# Fitting a minibinder to ThiF, one side chain at a time

The starting design was a 63-residue minibinder with two strands and a helix, set against the sulfur carrier protein adenylyltransferase ThiF from a Campylobacterota bacterium. All structures and outcomes described here were computed, and none was measured in an experiment.

Target sequence: MIDFDEVSLHNIHRQIAFTMGDEGKNKATLNAKIIEERCPYAKAIAHECDFKTWSEKNIEVDLIIDATDNLPTRGDINTYAKKVNLPWVYGSVEAFHGQVCFIDKSSFNDAFKIVTKTPAGIAAPIVMHIASLQANLALRFLCGMSVKKDMLYYLFFNEDGEMVTQKFGLPSSD

Starting design: MRVLVASSADGSAAVVVLRPPKDSDEDEPLRIELLDGSSDALVEAIIALAEGLYDYLRRRRRR

The predicted pose of the binder on its target:
């Protein structure tokens, strides 16, 4: 019998603490606690509000990572980011498809028509895949490494089951 | 370093902010600000980002 707990004890601790004792609390607050427990060198601050409300607080940041699920909020992020001259890492998923873009100068509103629509289902593994790519882009940027800016990467599986990546340059706004 | 991570459940966005000091002789803790609606996948990605940043800053200081 192999005991994998010796390999990753902090993952087991996080799962137990998050699911058993934290029912009914705000998820951002619970996740901030988990992040600080896993990363004592970091501070995590939860805000129980939407992006628009947060943006009114005039808090300076070096980068925005998009983990939202709707085009209107992404449009709001783009408007704010352009106003304060701030890059952001767009990411979205649907079914087995994913999109990621390090947005510096381009206009999200011009590249995508902002509509409210019901998304299709999402396969859970693609969420982890896109989140990891966003973290990698964020890491490279914050460490002063090169990042291809304003290039949308679209990832999907074709009819033969092959993983395909297509790339598109995003337009700048006037 | 301050990184806003915008996440939403039920239409809300979650924000994570991480900003290092610009003029410090010592590394300060990374600061992460979260909004409501963070997912487990997001949390793991944020942890990986913070670990990568910490390792990068630590190695640069030792060289």
């Amino acid at each position: 019998m192999i005991d994998f707990d010796e390999v990753s004890l902090h993952n087991i601790h996080r799962q137990i603490a998050f699911t058993m004792g934290d029912e009914g609390k705000n998820k951002a607050t619970l996740n901030a606690k988990i992040i600080e427990e896993r990363c004592p060198y970091a501070k995590a601050i939860a805000h129980e509000c939407d992006f628009k409300t947060w943006s009114e607080k005039n808090i300076e940041v070096d980068l925005i990572i998009d983990a939202t699920d709707n085009l209107p909020t992404r449009g709001d992020i783009n408007t704010y980011a352009k106003k304060v001259n701030l890059p952001w890492v767009y990411g979205s998923v649907e079914a087995f498809h994913g999109q990621v873009c390090f947005i510096d100068k381009s206009s999200f509103n011009d590249a995508f028509k902002i509509v409210t629509k019901t998304p299709a289902g999402i396969a859970a593994p693609i969420v982890m895949h896109i989140a990891s790519l966003q973290a990698n882009l964020a890491l490279r940027f914050l460490c002063g490494m090169s990042v291809k800016k304003d290039m949308l990467y679209y990832l999907f599986f074709n009819e033969d089951g092959e993983m395909v990546t297509q790339k598109f340059g995003l337009p700048s706004s006037d | 370093m301050r990184v806003l991570v915008a996440s939403s459940a039920d239409g809300s966005a979650a924000v994570v902010v991480l900003r290092p000091p610009k003029d410090s002789d010592e590394d300060e803790p990374l600061r992460i600000e979260l909004l409501d609606g963070s997912s487990d996948a997001l949390v793991e990605a944020i942890i990986a980002l913070a670990e990568g940043l910490y390792d990068y800053l630590r190695r640069r200081r030792r060289r």

The binder's N-terminal loop ran along target residues 62–68, held by backbone hydrogen bonds. Its second strand paired with target residues 41–47, as neighboring strands do in a β-sheet. Between these stretches, binder side chains met the target's aromatic Phe51 and Trp54. The binder's helix lay against a largely nonpolar surface that included target Ile35, Ala131, Leu139 and Leu142, while its Glu44 formed a salt bridge with target Arg38.

Each design below was compared with its parent, the best design up to that point.

## The strands and the residues around them

The interface after Pro20Arg was predicted to be more stable. In the loop following the first strand, the proline had made no lasting contact. The longer arginine lay against target Leu142 and hydrogen-bonded to its backbone, a plausible source of the gain. The pose also shifted: binder Leu35 picked up target Phe51, while binder Ala6 lost its backbone bonds to target Ala67 and Thr68. This design became the parent.

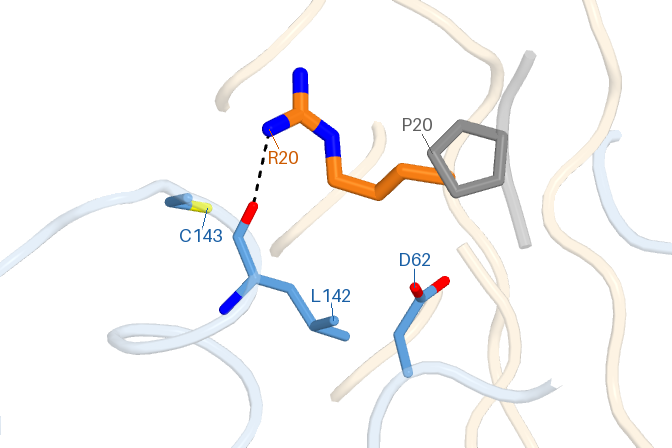
Pro20Arg with target Asp62, Leu142 and Cys143, showing the old side chain in gray, the new one in orange and target residues in blue. Each close-up shows one of several predicted models, with close polar atoms joined by dashes; the text follows the consensus of the predictions, so the two can differ.

Arg19Tyr + Glu33Lys left the binder's predicted hold looser than the parent's. Binder Arg19, on the first strand, had only grazed target Asp62, while Glu33, on the second, had rested on target Ile45 and hydrogen-bonded to His47. Reversing the charge at position 33 may have disrupted that bond, but the variant could not be placed reliably, and either substitution could have been responsible.

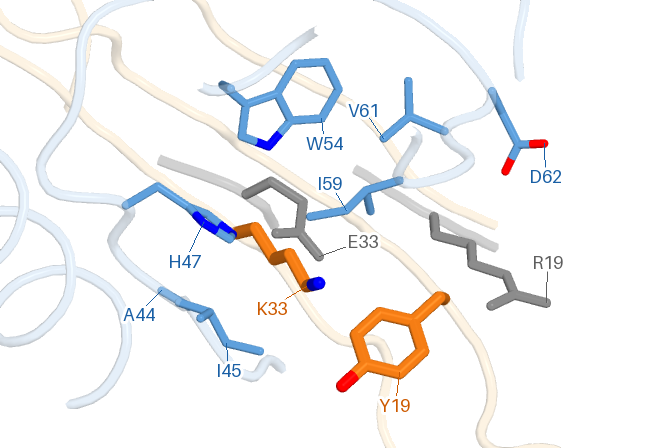
Arg19Tyr and Glu33Lys with target Ile45, His47, Trp54, Val61 and Asp62.

Against the target, Leu18Asn + Val43Trp was predicted to perform worse than the parent. The binder's Leu18 had brushed target Asp62 and Leu142, and its helix residue Val43 had sat against target Asn31. No dependable pose emerged. A polar group on the strand or a bulky ring on the helix might each have fitted poorly.

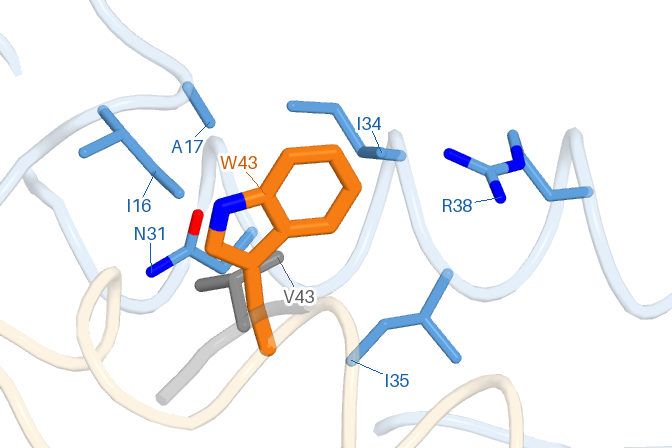
Val43Trp with target Asn31, Ile34, Ile35 and Arg38.

With Val15Ile introduced, binding was expected to stay about the same. On the first strand, the valine had been just within reach of target Ile65 and Ala67. Isoleucine, one carbon larger, met target Phe51, Thr68 and Ile77. The added packing brought no clear benefit, and the parent stayed.

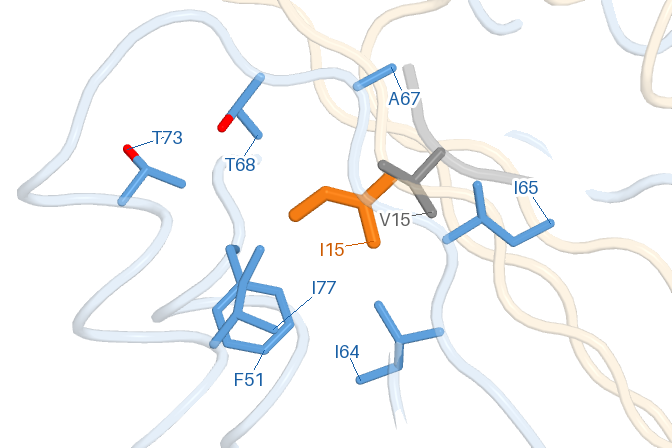
Val15Ile with target Phe51, Ile65, Ala67, Thr68 and Ile77.

The binder with Leu4Glu + Arg20Gly was a weaker predicted hit than the parent. Binder Leu4 had no stable contact in the parent's pose, whereas Arg20 held target Leu142. Glycine has no side chain to do that job, which may explain the loss. However, the variant's pose was uncertain, and the new charge at position 4 could also have mattered.

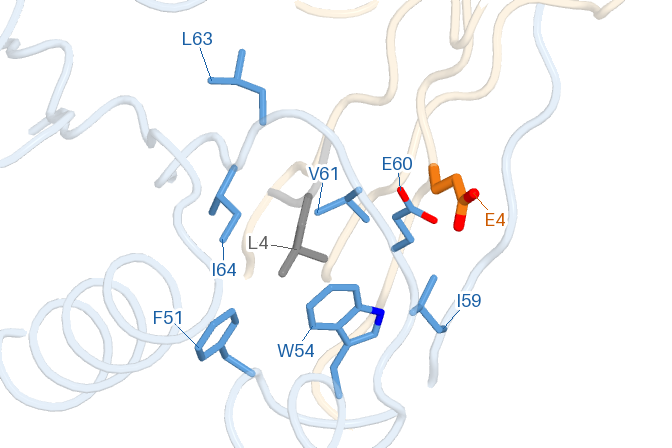
Leu4Glu, with the variant laid onto the earlier design's pose, near target Phe51, Trp54, Val61 and Ile64.

## The second strand, the helix and the N-terminal loop

Ile32Val + Tyr54His gave a predicted gain in affinity. Binder Val32 kept the isoleucine's backbone bonds to target Lys43 and Ile45 and its contact with Ala44. On the helix, His54 met target Tyr41 as the tyrosine had. Elsewhere, binder Ala50 reached Tyr41, Glu33 moved its packing from target Ile45 to His47, and Arg20 lost its packing on target Leu142. These small rearrangements did not clearly explain the gain. Both substitutions were carried forward.

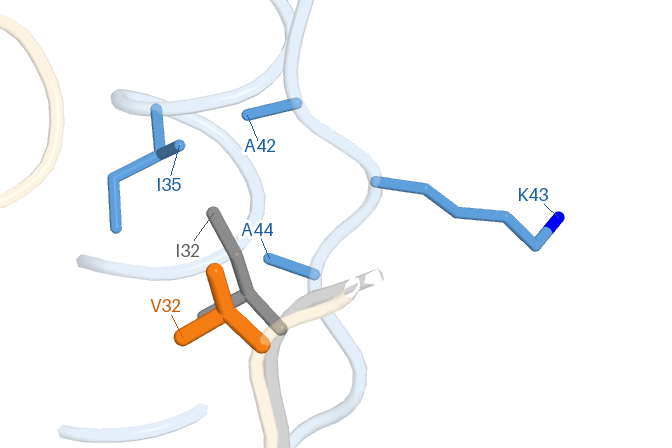
Ile32Val with target Ile35, Ala42, Lys43 and Ala44.

The modelled interface after Leu30Ala + Leu35Trp was much less stable. Binder Leu30 had made backbone bonds to target Tyr41 and Lys43, and Leu35 had nestled among target His47, Phe51 and Trp54. The variant had no trustworthy pose. Tryptophan may have been too large for that aromatic patch, although alanine, which favors strands less than leucine does, might also have loosened the pairing.

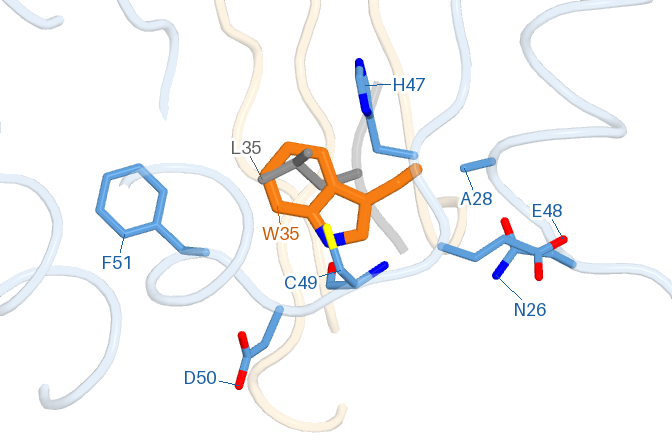
Leu35Trp with target His47, Cys49, Asp50 and Phe51.

Leu34Ile left the predicted hold as it was. Both isomers touched target Asn31, Ala32 and Ile35 and made backbone bonds to Ile45 and His47, with isoleucine also reaching Ala28. This second-strand position seemed to accept either shape, and the parent was unchanged.

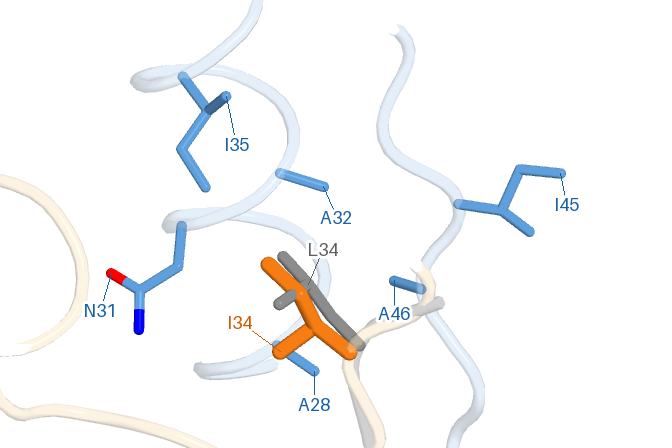
Leu34Ile with target Ala28, Asn31, Ala32, Ile35 and Ile45.

Leu4Ser + Ser12Leu performed on par with the parent in the prediction. Both positions lay in the binder's N-terminal loop, where Leu4 had lacked a regular partner and Ser12 had skimmed target Ala67 and Thr73. In a shifted pose, Ser4 made a backbone hydrogen bond to target Gln99, Leu12 paired with the backbone of Ala67, and binder Ala6 met target Ser92 and Val93. The new arrangement offered no evident advantage and was not kept.

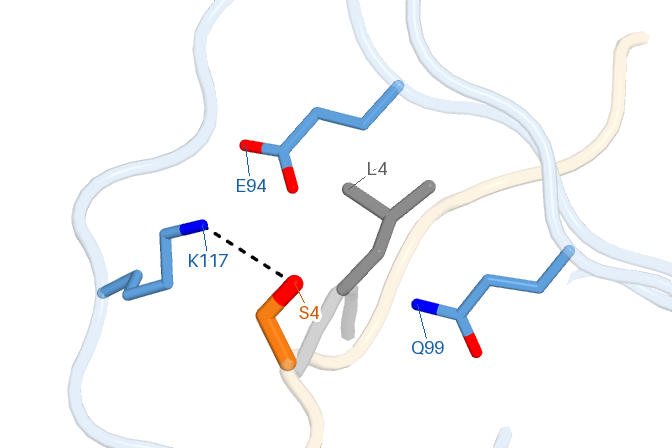
Leu4Ser, with the old binder laid onto the new pose, near target Glu94, Gln99 and Lys117.

With Ile46Leu + His54Thr in the binder's helix, binding was expected to weaken. Position 46 still touched target Ile35, and position 54 still touched target Tyr41, so the contacts alone did not account for the result. Threonine lacks a ring to lay against tyrosine and is a poorer helix former, but the altered branching at position 46 could equally have contributed.

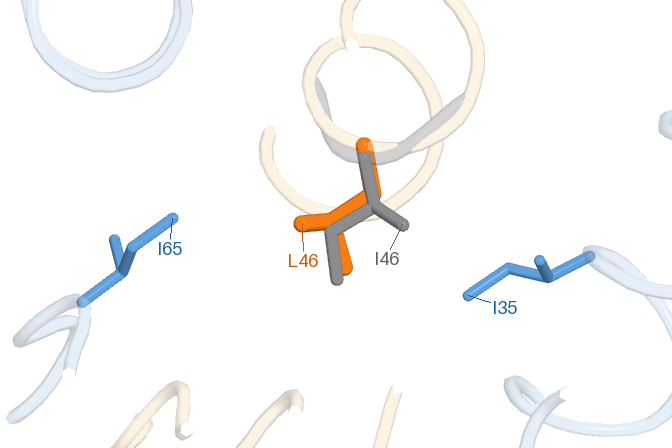
Ile46Leu with target Ile35 and Ile65.

## The loops and the aromatic patch

The binder with Ala14Gly + Ser38Leu was a stronger predicted hit. Binder Ala14 had made no consistent contact, but Gly14 formed backbone bonds with target Ala67 and Thr68, perhaps because glycine can adopt angles that alanine resists. Just before the helix, Leu38 retained the serine's backbone bond to target Asn31 and added side-chain packing against it.

The pose shifted too, bringing binder Val15 onto target Phe51 and Ile77 and pairing Val16 with the backbone of target Ile65. Binder Glu33 and Leu34 lost packing on target His47 and Ile35, respectively. The pair entered the parent together, their separate contributions unknown.

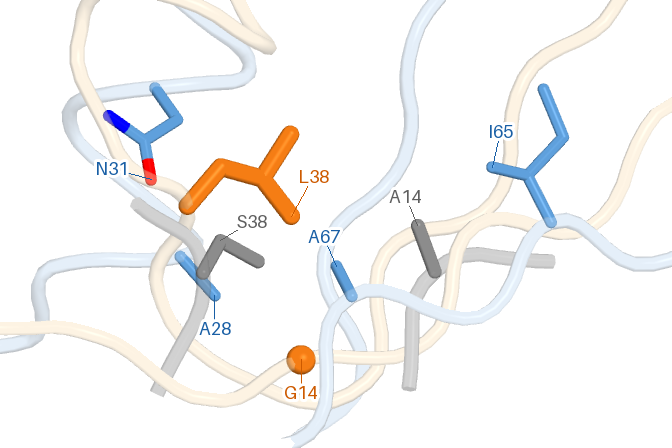
Ala14Gly and Ser38Leu with target Ala28, Asn31, Ile65 and Ala67.

Leu35Arg + Leu38Ala + Ala45Met brought a large loss in predicted affinity. Binder Arg35 still touched target Phe51, but exchanged His47 and Trp54 for Cys49 and Asp50, hydrogen-bonding to the Cys49 backbone. Binder Ala38 kept only the backbone bond to target Asn31, and Glu33 lost a hydrogen bond to target Trp54. On the helix, Met45 extended the alanine's contact with target Ala131 to Ser132 and Ala135. The new contacts may not have made up for removing two well-seated leucines.

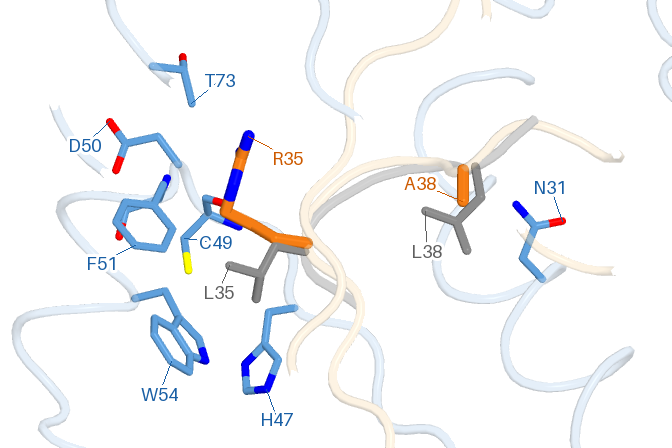
Leu35Arg and Leu38Ala with target Asn31, His47, Cys49, Asp50, Phe51 and Trp54.

After Ser7Ile + Leu35Asn, the interface was predicted to be far less stable. Binder position 7 only grazed target Asp69 with either side chain. Asn35 hydrogen-bonded to the backbone of target Cys49 but gave up all the leucine's packing on the aromatic patch, and the pose moved. As with arginine, a polar bond seemed a poor substitute for nonpolar packing, though position 35 had again not been changed alone.

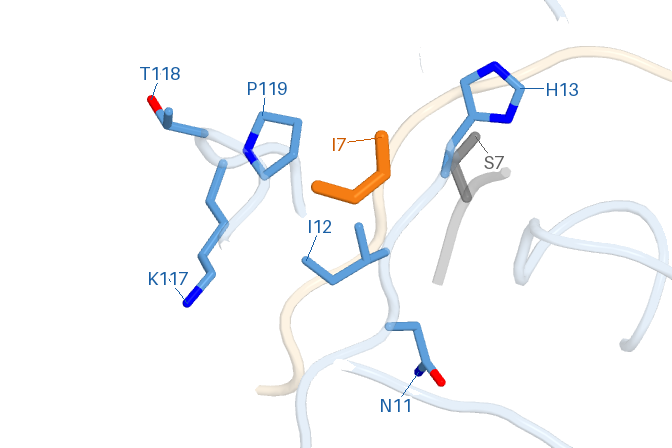
Ser7Ile, with the old binder laid onto the new pose, near target Asn11, Ile12, His13 and Lys117.

Ala13Ser left the modelled hold on the target unchanged. In the N-terminal loop, the alanine had rested on target Thr68 and Asp69, while serine made only glancing contact with these and Ala67. Binder Pro29 gained a contact with target Tyr41. The new hydroxyl appeared to find no useful partner, and the parent remained.

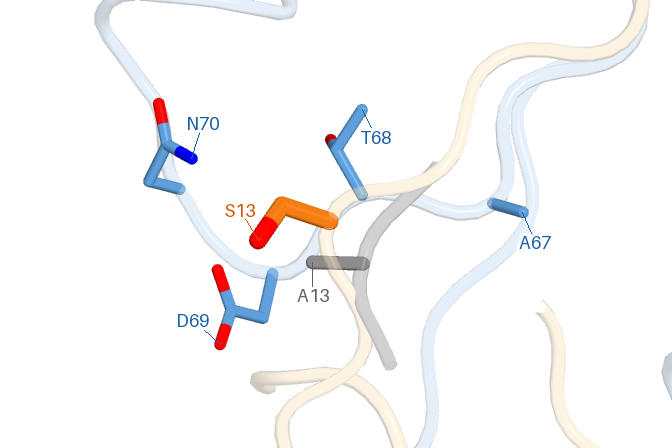
Ala13Ser with target Ala67, Thr68, Asp69 and Asn70.

Ala9Asp was predicted to perform as well as the parent. Neither side chain made a persistent contact, which probably explains why this loop position tolerated a charge. Binder Pro29 again met target Tyr41, and Ile46 slipped off target Ile35. The substitution was not retained.

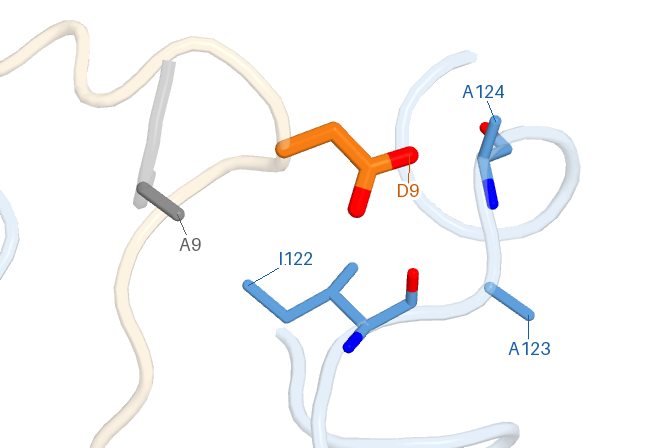
Ala9Asp, with the old binder laid onto the new pose, near target Ile122, Ala123 and Ala124.

## The first strand and its neighbors

With Gly11Asn + Val17Met + Leu34Ile introduced, binding was expected to improve. On the first strand, Met17 kept the valine's contacts with target Trp54, Val61 and Ile64 and also reached Phe51. Binder Asn11 merely brushed target Asp69, where glycine had had no partner, and Ile34 reproduced the leucine's contacts. Binder Asp36 gained a backbone bond to target Ala28, while a few contacts elsewhere were lost.

Leu34Ile had been neutral in an earlier parent, so the long, flexible methionine was an appealing explanation, though it was not tested alone. All three substitutions were carried forward.

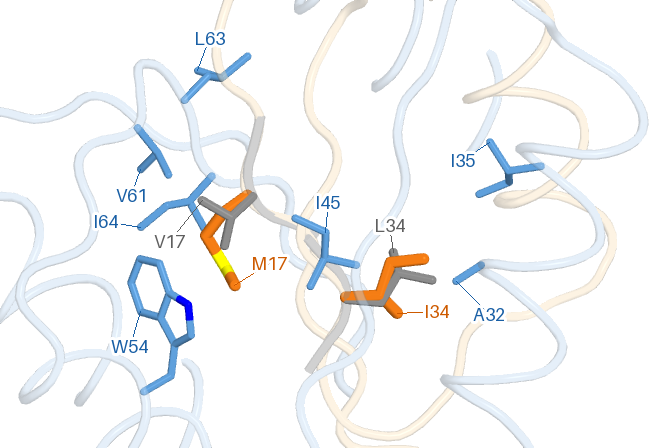
Val17Met and Leu34Ile with target Ala32, Ile35, Ile45, Trp54, Val61 and Ile64.

The binder with Ala13Ser + Arg19Lys was a comparable predicted hit to the parent. Binder position 13 remained at the fringe of the interface, near target Thr68. Lys19 kept the arginine's packing on target Glu60 and Val61 and added salt bridges to Glu60 and Asp62. Such bridges can contribute little when they compete with water, which may be why nothing was gained. The parent stayed.

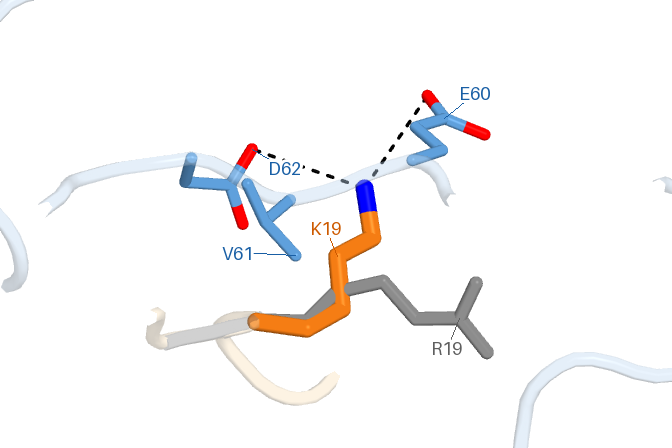
Arg19Lys with target Glu60, Val61 and Asp62.

Met17Phe + Arg19Asn + Leu35Val gave a loss in predicted affinity. Binder Phe17 touched the same target residues as methionine, but with a rigid ring. Asn19 hydrogen-bonded to the backbone of target Glu60 and stayed on Val61, while removing a positive charge from an acidic neighborhood. The shorter Val35 kept target His47 and Trp54 but traded Phe51 for Asp50. Any of the three could have been costly.

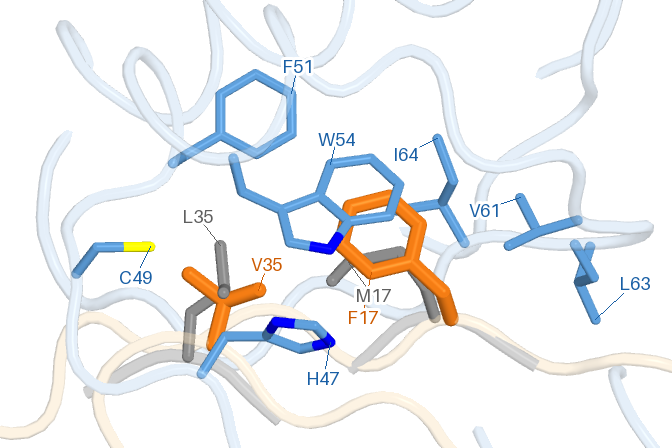
Met17Phe and Leu35Val with target His47, Phe51, Trp54, Val61 and Ile64.

## What ThiF wants from a binder

The best design overall carried Gly11Asn + Ala14Gly + Val17Met + Pro20Arg + Ile32Val + Leu34Ile + Ser38Leu + Tyr54His. It was predicted to bind far better than the starting design, with a confidently modelled interface.

Final design: MRVLVASSADNSAGVVMLRRPKDSDEDEPLRVEILDGLSDALVEAIIALAEGLHDYLRRRRRR

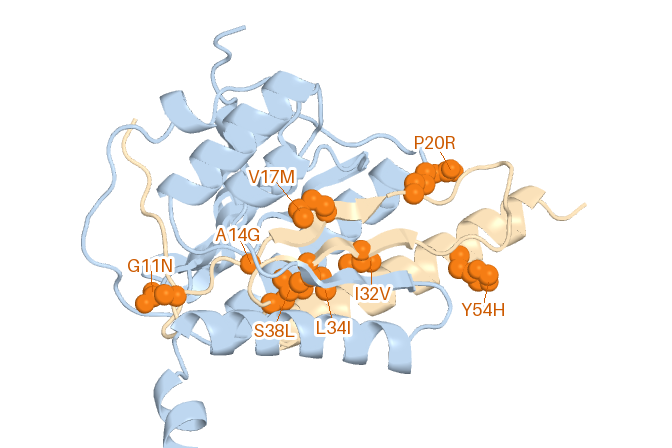
The whole final complex, with the target in pale blue, the binder in pale orange and the side chains that differ from the start as orange spheres.

The predictions favored backbone pairing along two stretches of the target. Binder positions 14, 16 and 18 bonded to target residues within 62–68, and positions 30, 32 and 34 to residues 41–47. Glycine suited position 14, valine suited 32, and either leucine or isoleucine served at 34.

Between those stretches, the predictions favored aliphatic side chains against target Phe51 and Trp54: valine or isoleucine at binder position 15, methionine at 17 and leucine at 35. Every design that replaced Leu35 fared worse, especially those with tryptophan, arginine or asparagine, although each carried other substitutions too.

Around this core, the favored binder had Arg20 reaching the backbone of target Leu142, the only gain traced to a single substitution. It also had Leu38 against target Asn31, Glu33 bonded to target His47 and a positive side chain at 19 beside target Glu60 and Asp62. Its helix offered nonpolar residues to target Ile35, Ala131 and Leu139, with Glu44 facing target Arg38 and His54 on target Tyr41. Binder positions 9 and 13 tolerated small polar replacements.

The predictions argued against trading nonpolar packing for an isolated hydrogen bond and, more tentatively, against putting tryptophan at binder positions 35 or 43 or removing the Arg20 side chain.